Side-chain changes in a minibinder designed against an acyl-CoA thioester hydrolase

The target was an acyl-CoA thioester hydrolase, an enzyme that cleaves acyl-CoA thioesters. Its site comprised the exposed edge of a β-sheet, a neighbouring helix and the adjoining loops.

Target sequence: MGETSDPRGDLTVRTIAMPADTNANGDIFGGWVMSQMDQAGGIAGVDQAQGRVVTVAVDAMTFIRPVRVGDVLCVYTRVESVGRTSMKIQVEAWARRFRTKLREKVTEATFTFVAIDDDGRPRRLPKPEPESSSPEP

Starting binder, 64 residues: GLRLTFKFPPDMSEEEFRRLARELEPYVRRLARQLGLSEDEAVRALKRAMRKGYAESQRERRRQ

Predicted complex (target, then binder):
């Protein structure tokens, strides 16, 4: 199939691929993309935790397509689950190609973050706001 | 510690794989520092996880 569905999650990082260390073909792959995904997951994690977080796991980091210089990297995040001190966040990296303007998924992974206090120890996450907050009579 | 797992396209060359591993080292060193872990041990764990995922992608390729 040539068409792709829309990315899942919230657009959290959007940036132009300009790193100086490209391969001979101008492709950007791997480390830079993974760093952008970690930053995006961290932003979502900080929002969820209302505080500092650290990455403790990256699962099923899947390299699908390269990123090229000039592409706009769009990183989407979706909180998959929230534990006592940890969160699993789905992260999708998509490239909007410079020439065609089409978007393609390039990399995906599940990141696990742990909320931490000022001493770097795990911290309990805030309770989610109740869904059924009823209107006042 | 730090837990990592990877998947790779079946047609990734060994050269591309090694280049990617080098590109990921600085990032993994940073994570290790943030967790108070040995950077060298974390890089060893990265390479082990990557080789495991790469071997699995190559085994899948051969089943075709």
């Amino acid at each position: 199939m040539g068409e792709t569905s829309d990315p899942r999650g919230d657009l959290t990082v959007r940036t132009i691929a300009m790193p100086a260390d490209t391969n001979a073909n101008g492709d950007i792959f791997g480390g830079w993309v993974m760093s952008q995904m970690d930053q995006a997951g961290g932003i979502a994690g900080v929002d969820q935790a209302q505080g500092r977080v650290v990455t403790v796991a990256v699962d099923a980091m899947t390299f699908i397509r390269p990123v090229r210089v000039g592409d706009v990297l769009c990183v989407y995040t979706r909180v998959e689950s929230v534990g006592r001190t940890s969160m699993k966040i789905q992260v999708e990296a998509w490239a909007r190609r410079f020439r065609t303007k089409l978007r393609e998924k390039v990399t995906e992974a599940t990141f696990t973050f742990v909320a931490i206090d000022d001493d770097g120890r795990p911290r309990r996450l805030p309770k989610p706001e109740p869904e059924s907050s009823s209107p006042e009579p | 510690g730090l837990r990592l797992t990877f998947k790779f396209p079946p047609d990734m060359s060994e050269e591309e794989f090694r280049r990617l591993a080098r590109e990921l080292e600085p990032y993994v060193r940073r994570l290790a520092r943030q967790l108070g872990l040995s950077e060298d041990e974390a890089v060893r764990a990265l390479k082990r996880a990557m080789r495991k995922g790469y071997a699995e992608s190559q085994r899948e390729r051969r089943r075709q």

The binder's first strand paired with the target's backbone at Val56, Val58, Ala60 and Met61, while its first helix lay against the target's Phe29, Met34, Asp38 and Phe63. All structures and all shifts in binding came from computation, not experiment. Each trial altered the working design, the best so far. Below, changed residues belong to the binder, and the partners they touch to the target.

The first trial put threonine in place of Pro9, glutamate in place of Arg22 and phenylalanine in place of Leu24. Pro9 had grazed Phe63, Arg22 had no lasting partner, and Leu24 had rested against Gly30, Met34 and Phe63. The variant ranked worse. Each position kept its previous partners, so the contacts did not explain the decline.

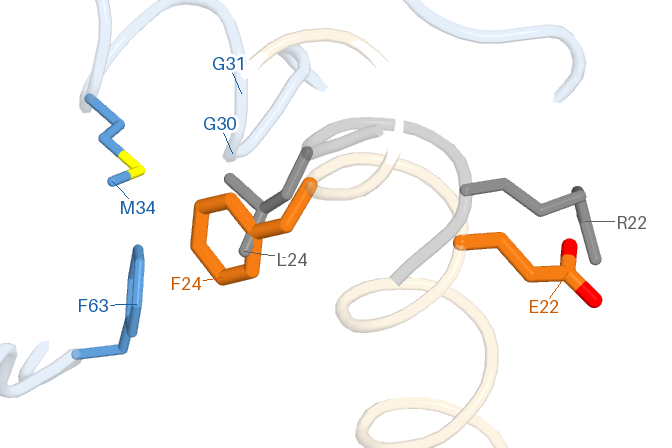
Phenylalanine in place of Leu24 and glutamate in place of Arg22, shown with target Gly30, Met34 and Phe63; old side chains are gray, new ones orange and target residues blue. Dashes in these pictures mark polar contacts in a single prediction; some don't hold up in repeat predictions, and the text doesn't count them.

The second trial placed glutamate at Arg3, alanine at Leu24 and tryptophan at Leu35. Arg3 had paired with the target strand, near the like charge of Lys88, and Leu35 had touched Val54. The result ranked far worse. Glu3 removed the charge conflict and Trp35 reached Val56 and the Thr55 backbone, but Ala24 retained only Met34. Lost hydrophobic burial may have outweighed the gains.

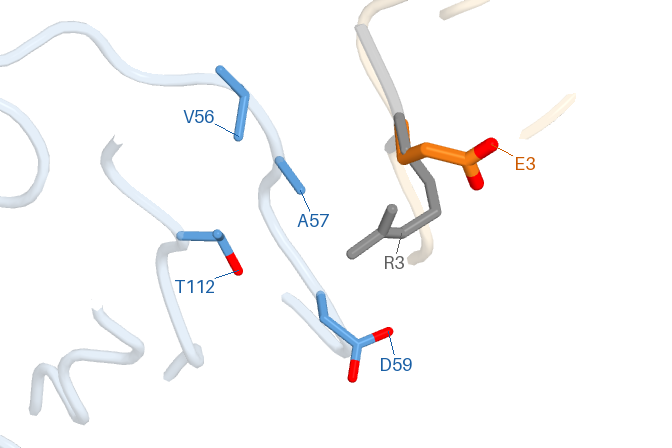
Glutamate in place of Arg3, near target Val56, Ala57 and Asp59.

Next, leucine was put in place of Phe6, Pro9 and Tyr27. Phe6 had lain against Met61 and Phe63, and Tyr27 against Met34, Ser35 and Asp38. This design ranked far worse. Leu6 kept its partners and Leu9 reached Ile64, but Leu27 lost Asp38, which formed a salt bridge with binder Arg30. Leucine possibly covered too little of the surface that the rings had buried.

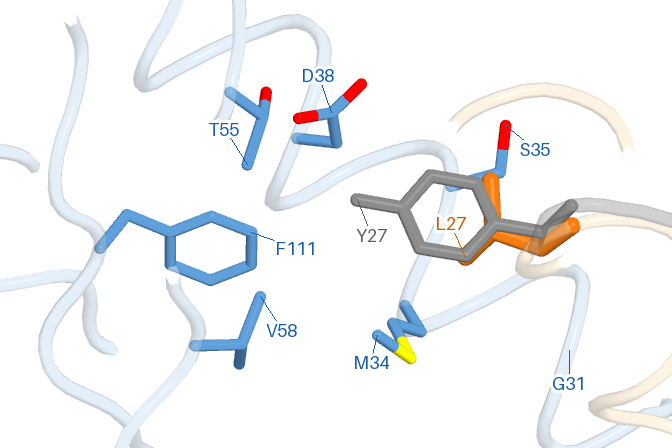
Leucine in place of Tyr27, near target Met34, Ser35 and Asp38.

The fourth trial introduced alanine in place of Glu15, which had no regular target contact, and histidine in place of Leu31, which had touched Thr55. It ranked better and became the working design. His31 hydrogen-bonded to the Thr55 backbone, binder Leu2 gained Thr55 and Ala57, and binder Arg30 bonded to Ser35. Satisfying an exposed backbone group was a plausible benefit, although an effect of Ala15 could not be excluded.

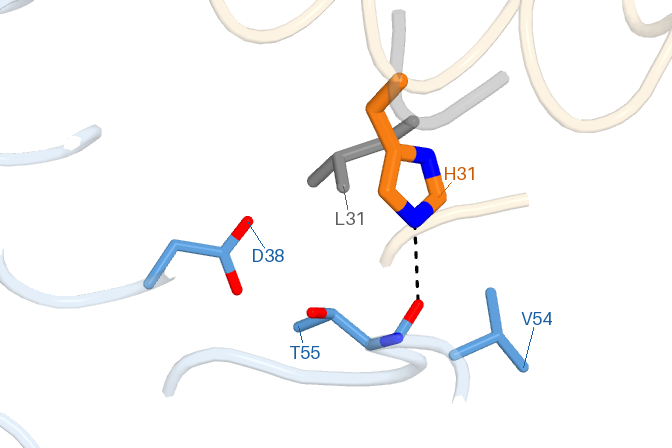
Histidine in place of Leu31, near target Asp38, Val54 and Thr55.

Glutamate then replaced Lys7, tyrosine replaced Glu23 and asparagine replaced Arg30. Lys7 had paired with Met61 and touched Thr62. Glu23 had lain against Phe29 and hydrogen-bonded to Asn23 and the Gly30 backbone, and Arg30 had bonded to Ser35. The variant ranked far worse, and no reliable bound arrangement emerged. Disrupted polar anchoring of the helix was one possible cause.

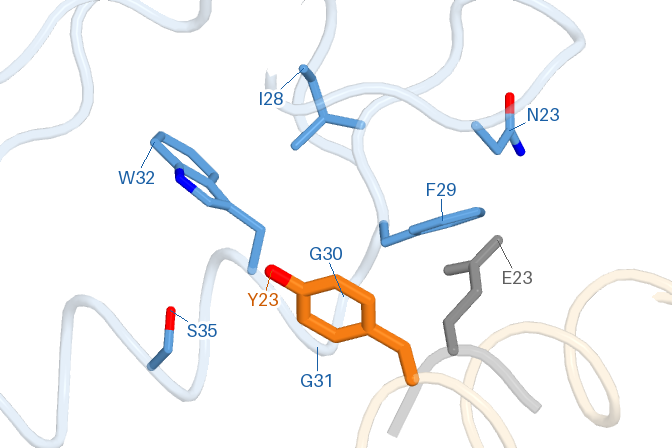
Tyrosine in place of Glu23, near target Asn23, Phe29 and Gly30.

The sixth trial tested tryptophan in place of Leu2, which had covered Thr55, Val56 and Ala57, and valine in place of Phe6, beside Met61 and Phe63. The ranking was far worse. Trp2 touched Val56 and Val58 instead, and binder His31 lost its backbone bond. Val6 kept its partners. The bulky indole may have unsettled this end of the interface, or valine may have buried too little.

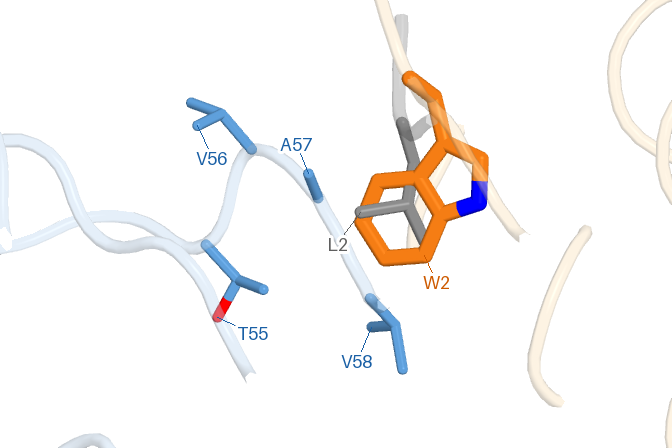
Tryptophan in place of Leu2, near target Thr55 to Val58.

The seventh trial combined glycine in place of Glu16, aspartate in place of Ser38 and phenylalanine in place of Leu24. Of these, only Leu24 had steadily touched the target, at Gly30, Met34 and Phe63. The combination ranked far worse. Phe24 added Gly31, but binder Tyr27 and Arg30 lost their hydrogen bonds to Asp38 and Ser35. The ring may have displaced the binder's helix, which glycine could also have destabilized.

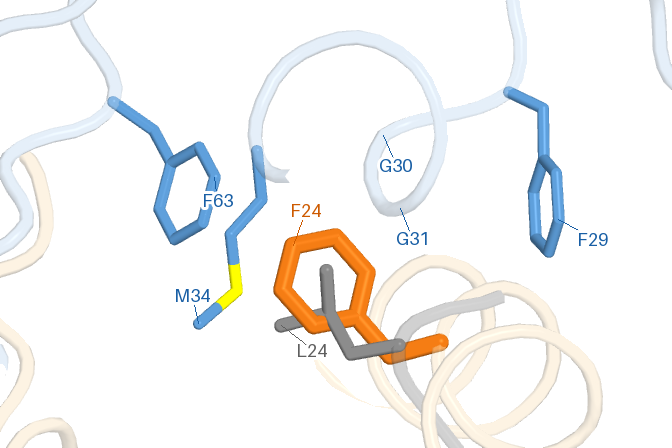
Phenylalanine in place of Leu24, near target Gly30, Gly31, Met34 and Phe63.

In the eighth trial, serine took the place of Thr5, leucine of Pro9 and threonine of Met12. Thr5 had bonded to the backbone of Val58, Ala60 and Met61, Pro9 had rested on Phe63, and Met12 had no stable partner. Ranking better, this became the working design, with Ala15 and His31 retained. Ser5 kept the strand pairing and added a hydrogen bond to Asp59, while Leu9 reached Ile64, although binder Phe6 lost Phe63. Either the new polar bond or the hydrophobic contact could have helped.

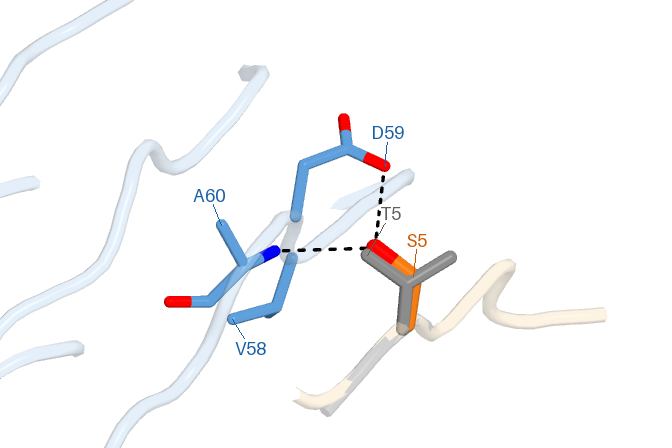
Serine in place of Thr5, near target Val58, Asp59 and Ala60.

Phenylalanine was next put in place of both Leu9, beside Ile64, and Leu20, beside Phe63. The pair ranked far worse. Each ring touched the same residue as the leucine before it, leaving no evident explanation in the contacts.

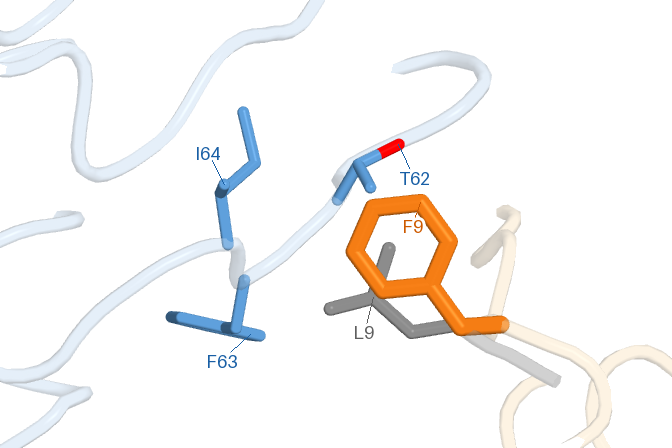
Phenylalanine in place of Leu9, near target Thr62, Phe63 and Ile64.

The tenth trial set lysine in place of Arg3, phenylalanine in place of Leu24 and arginine in place of Tyr27. Arg3 had paired with Val56 and Val58, Leu24 and Tyr27 had both covered Met34, and Tyr27 had hydrogen-bonded to Asp38. This ranked far worse, and the binder could not be placed with confidence. Added bulk and charge over the methionine may have been poorly accommodated.

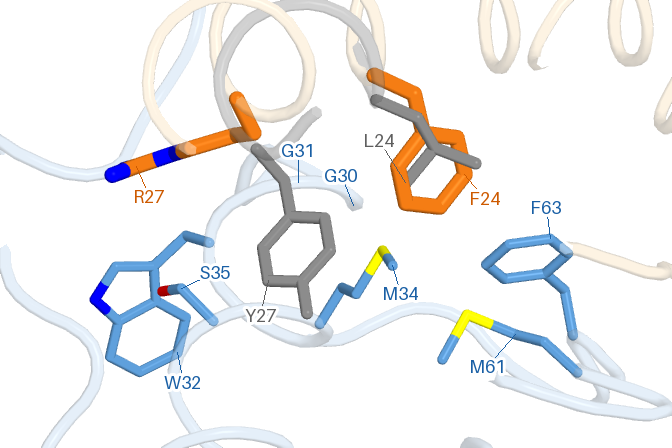
Phenylalanine in place of Leu24 and arginine in place of Tyr27, near target Met34, Ser35 and Phe63.

Proline in place of Leu9 and leucine in place of His31 then restored the starting residues at positions that had contacted Ile64 and the Thr55 backbone. The reversal ranked far worse. Pro9 only brushed Thr62 and Phe63, Leu31 scarcely reached Asp38, and binder Glu23 and Tyr27 lost bonds to Gly31 and Asp38. At least one of Leu9 and His31 therefore appeared to matter.

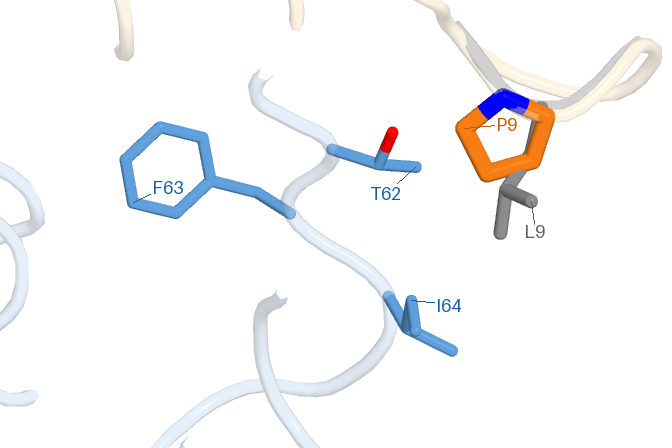
Proline in place of Leu9, near target Thr62, Phe63 and Ile64.

The twelfth trial put tyrosine in place of Phe6, which had touched Met61, and leucine in place of Glu23, which had bonded to Asn23, Gly30 and Gly31. It ranked far worse and yielded no dependable model of the complex. Leucine could not supply side-chain hydrogen bonds, and the tyrosine hydroxyl may have been costly in nonpolar surroundings.

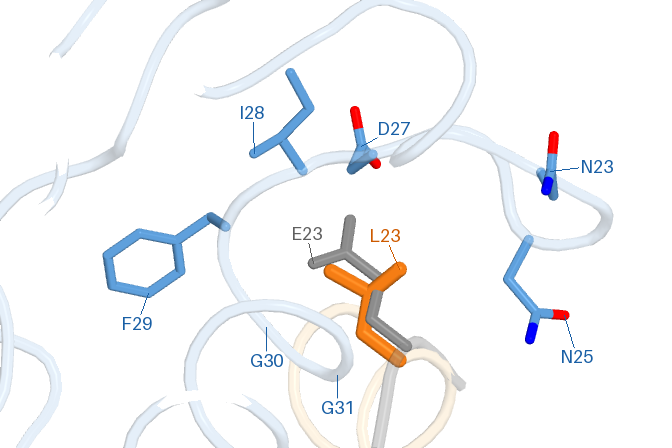
Leucine in place of Glu23, near target Asn23, Phe29, Gly30 and Gly31.

Lysine in place of Arg3 was then combined with threonine in place of Leu4 and phenylalanine in place of Tyr27. Arg3 had paired with the target strand, Leu4 had touched Val58, and Tyr27 had bonded to Asp38. The ranking was essentially unchanged, and the working design was kept. Lys3 preserved the pairing, Thr4 only grazed Val58, and Phe27 still covered Met34, Ser35 and Asp38 without the hydrogen bond. The ring thus seemed more important than its hydroxyl, and Lys3 an unlikely cause of the tenth trial's decline.

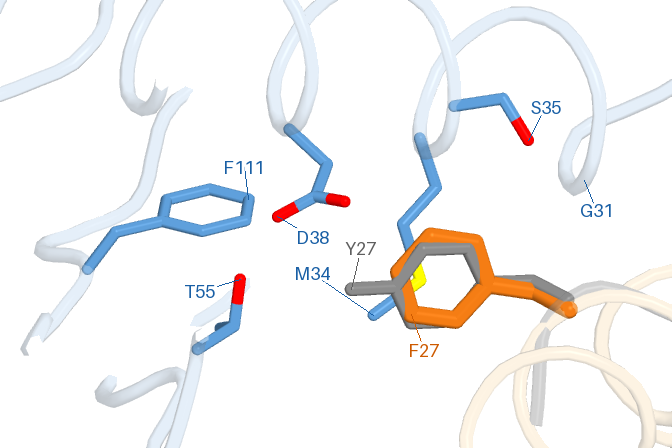
Phenylalanine in place of Tyr27, near target Met34, Ser35 and Asp38.

The fourteenth trial placed arginine at Leu9, the partner of Ile64, and isoleucine at Arg30, the partner of Ser35. The design ranked far worse. Arg9 bonded to the backbone of Phe63 and Ile64, Ile30 made no lasting contact, and binder His31 switched from Thr55 to Asp38. The new bonds apparently did not make up for the interactions surrendered.

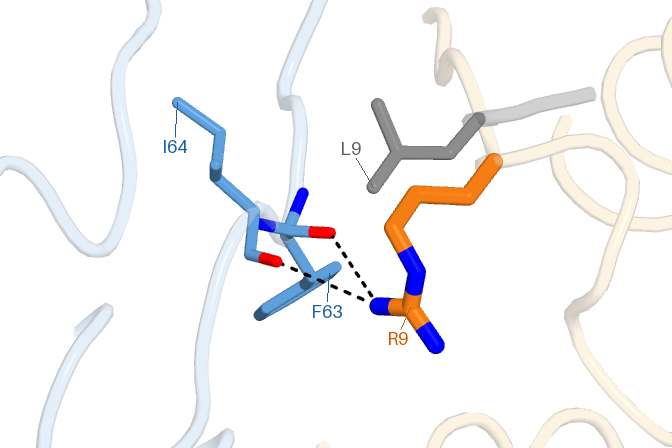
Arginine in place of Leu9, near target Phe63 and Ile64.

Phenylalanine in place of Leu9 was next tried with proline in place of Glu23 and isoleucine in place of Leu24. The old residues had respectively touched Ile64, bonded around Asn23, and covered Gly30, Met34 and Phe63. Together the changes ranked far worse. Phe9 kept Ile64, but Pro23 retained only Phe29, Ile24 lost Gly30, and binder His31 lost its backbone bond. Proline, lacking an amide hydrogen, may also have distorted the helix.

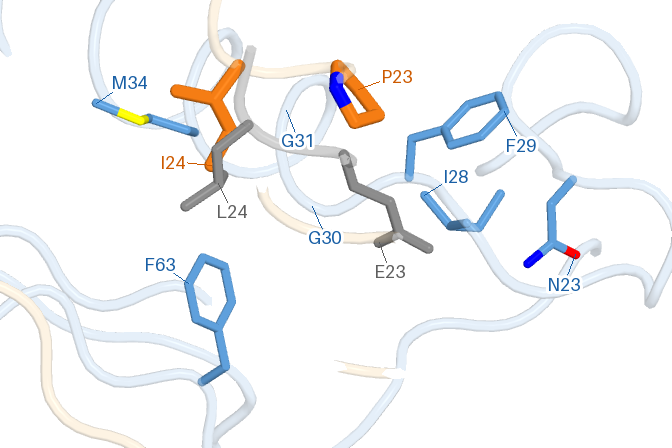
Proline in place of Glu23 and isoleucine in place of Leu24, near target Asn23, Phe29, Gly30 and Met34.

The sixteenth trial introduced phenylalanine in place of Leu4, beside Val58, methionine in place of Ser5, bonded to Asp59, and tyrosine in place of Leu24, on Gly30, Met34 and Phe63. The outcome was a far worse ranking. Phe4 reached Met34, Met5 lost the Asp59 bond, and Tyr24 traded Phe63 for Met61. Binder Leu2 lost Thr55 and Ala57, suggesting that the larger side chains had shifted the strand.

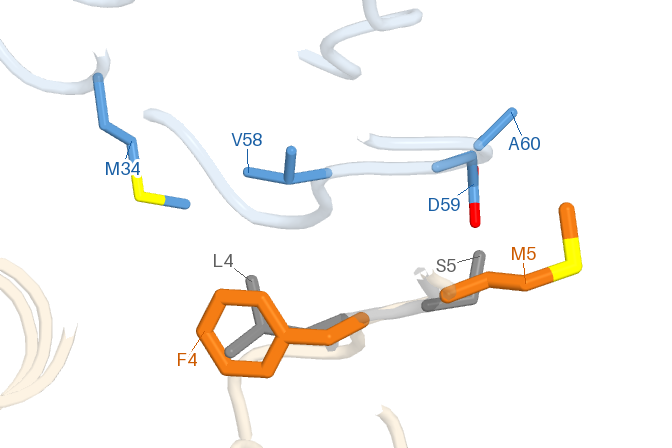
Methionine in place of Ser5 and phenylalanine in place of Leu4, near target Met34, Val58, Asp59 and Ala60.

Phenylalanine then replaced Ser5 and tryptophan replaced Tyr27, removing the hydroxyls that had bonded to Asp59 and Asp38. This variant ranked far worse. Phe5 lay against Asp59 and Ala60, and Trp27 kept the tyrosine's neighbours without its hydrogen bond. Since Phe27 had been tolerated without that bond, the likelier causes were the indole's size or a nonpolar ring against Asp59.

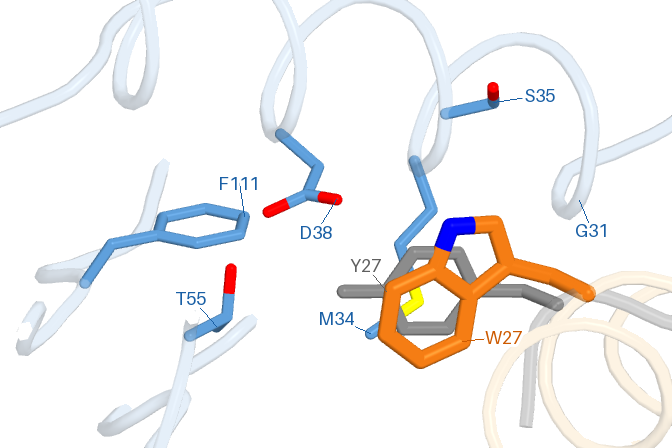
Tryptophan in place of Tyr27, near target Met34, Ser35 and Asp38.

The eighteenth trial put methionine in place of Ser5, tyrosine in place of Leu20 and isoleucine in place of Leu24. Ser5 had bonded to Asp59 and the Ala60 backbone, and both leucines had touched Phe63. It ranked far worse. Met5 kept only the strand pairing, Tyr20 stayed on Phe63, Ile24 lost Gly30, and binder Tyr27 lost its bond to Asp38. Weaker polar anchoring and a poorer helix fit may both have contributed.

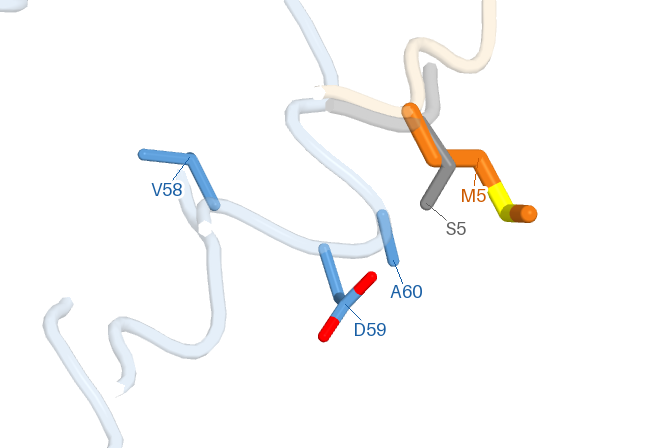
Methionine in place of Ser5, near target Val58, Asp59 and Ala60.

The best design was therefore that of the eighth trial, carrying Ser5, Leu9, Thr12, Ala15 and His31. It ranked far better than the start, and its interface was predicted with confidence.

Final binder: GLRLSFKFLPDTSEAEFRRLARELEPYVRRHARQLGLSEDEAVRALKRAMRKGYAESQRERRRQ

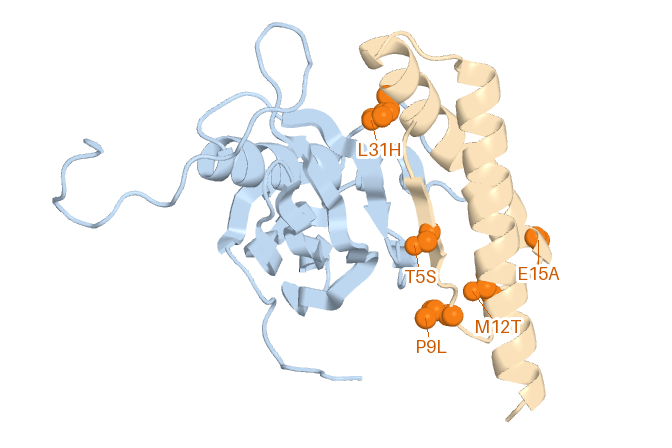
The final complex, with the target pale blue, the binder pale orange and side chains differing from the start as orange spheres.

Because changes were always made in groups, preferences at single positions remained inferences. The predictions favored a binder strand paired through positions 3, 5 and 7 with the target's sheet edge, with a small hydroxyl side chain at position 5 to reach Asp59. Around it they favored leucine at 2 against Thr55 to Ala57, phenylalanine at 6 against Met61 and leucine at 9 against Ile64. On the binder's helix, they favored leucines at 20 and 24 over Phe63, a tyrosine or phenylalanine ring at 27 over Met34, and polar anchors: Glu23 to the target's Asn23 and glycine backbone, Arg30 to Ser35, and His31 to the Thr55 backbone. Lysine at 3 and threonine at 4 appeared tolerable. The changes to avoid, on these predictions, were aromatic rings at 2, 9, 20 or 24, a shorter or β-branched side chain at 24, large nonpolar residues at 5, and removal of the helix's polar anchors.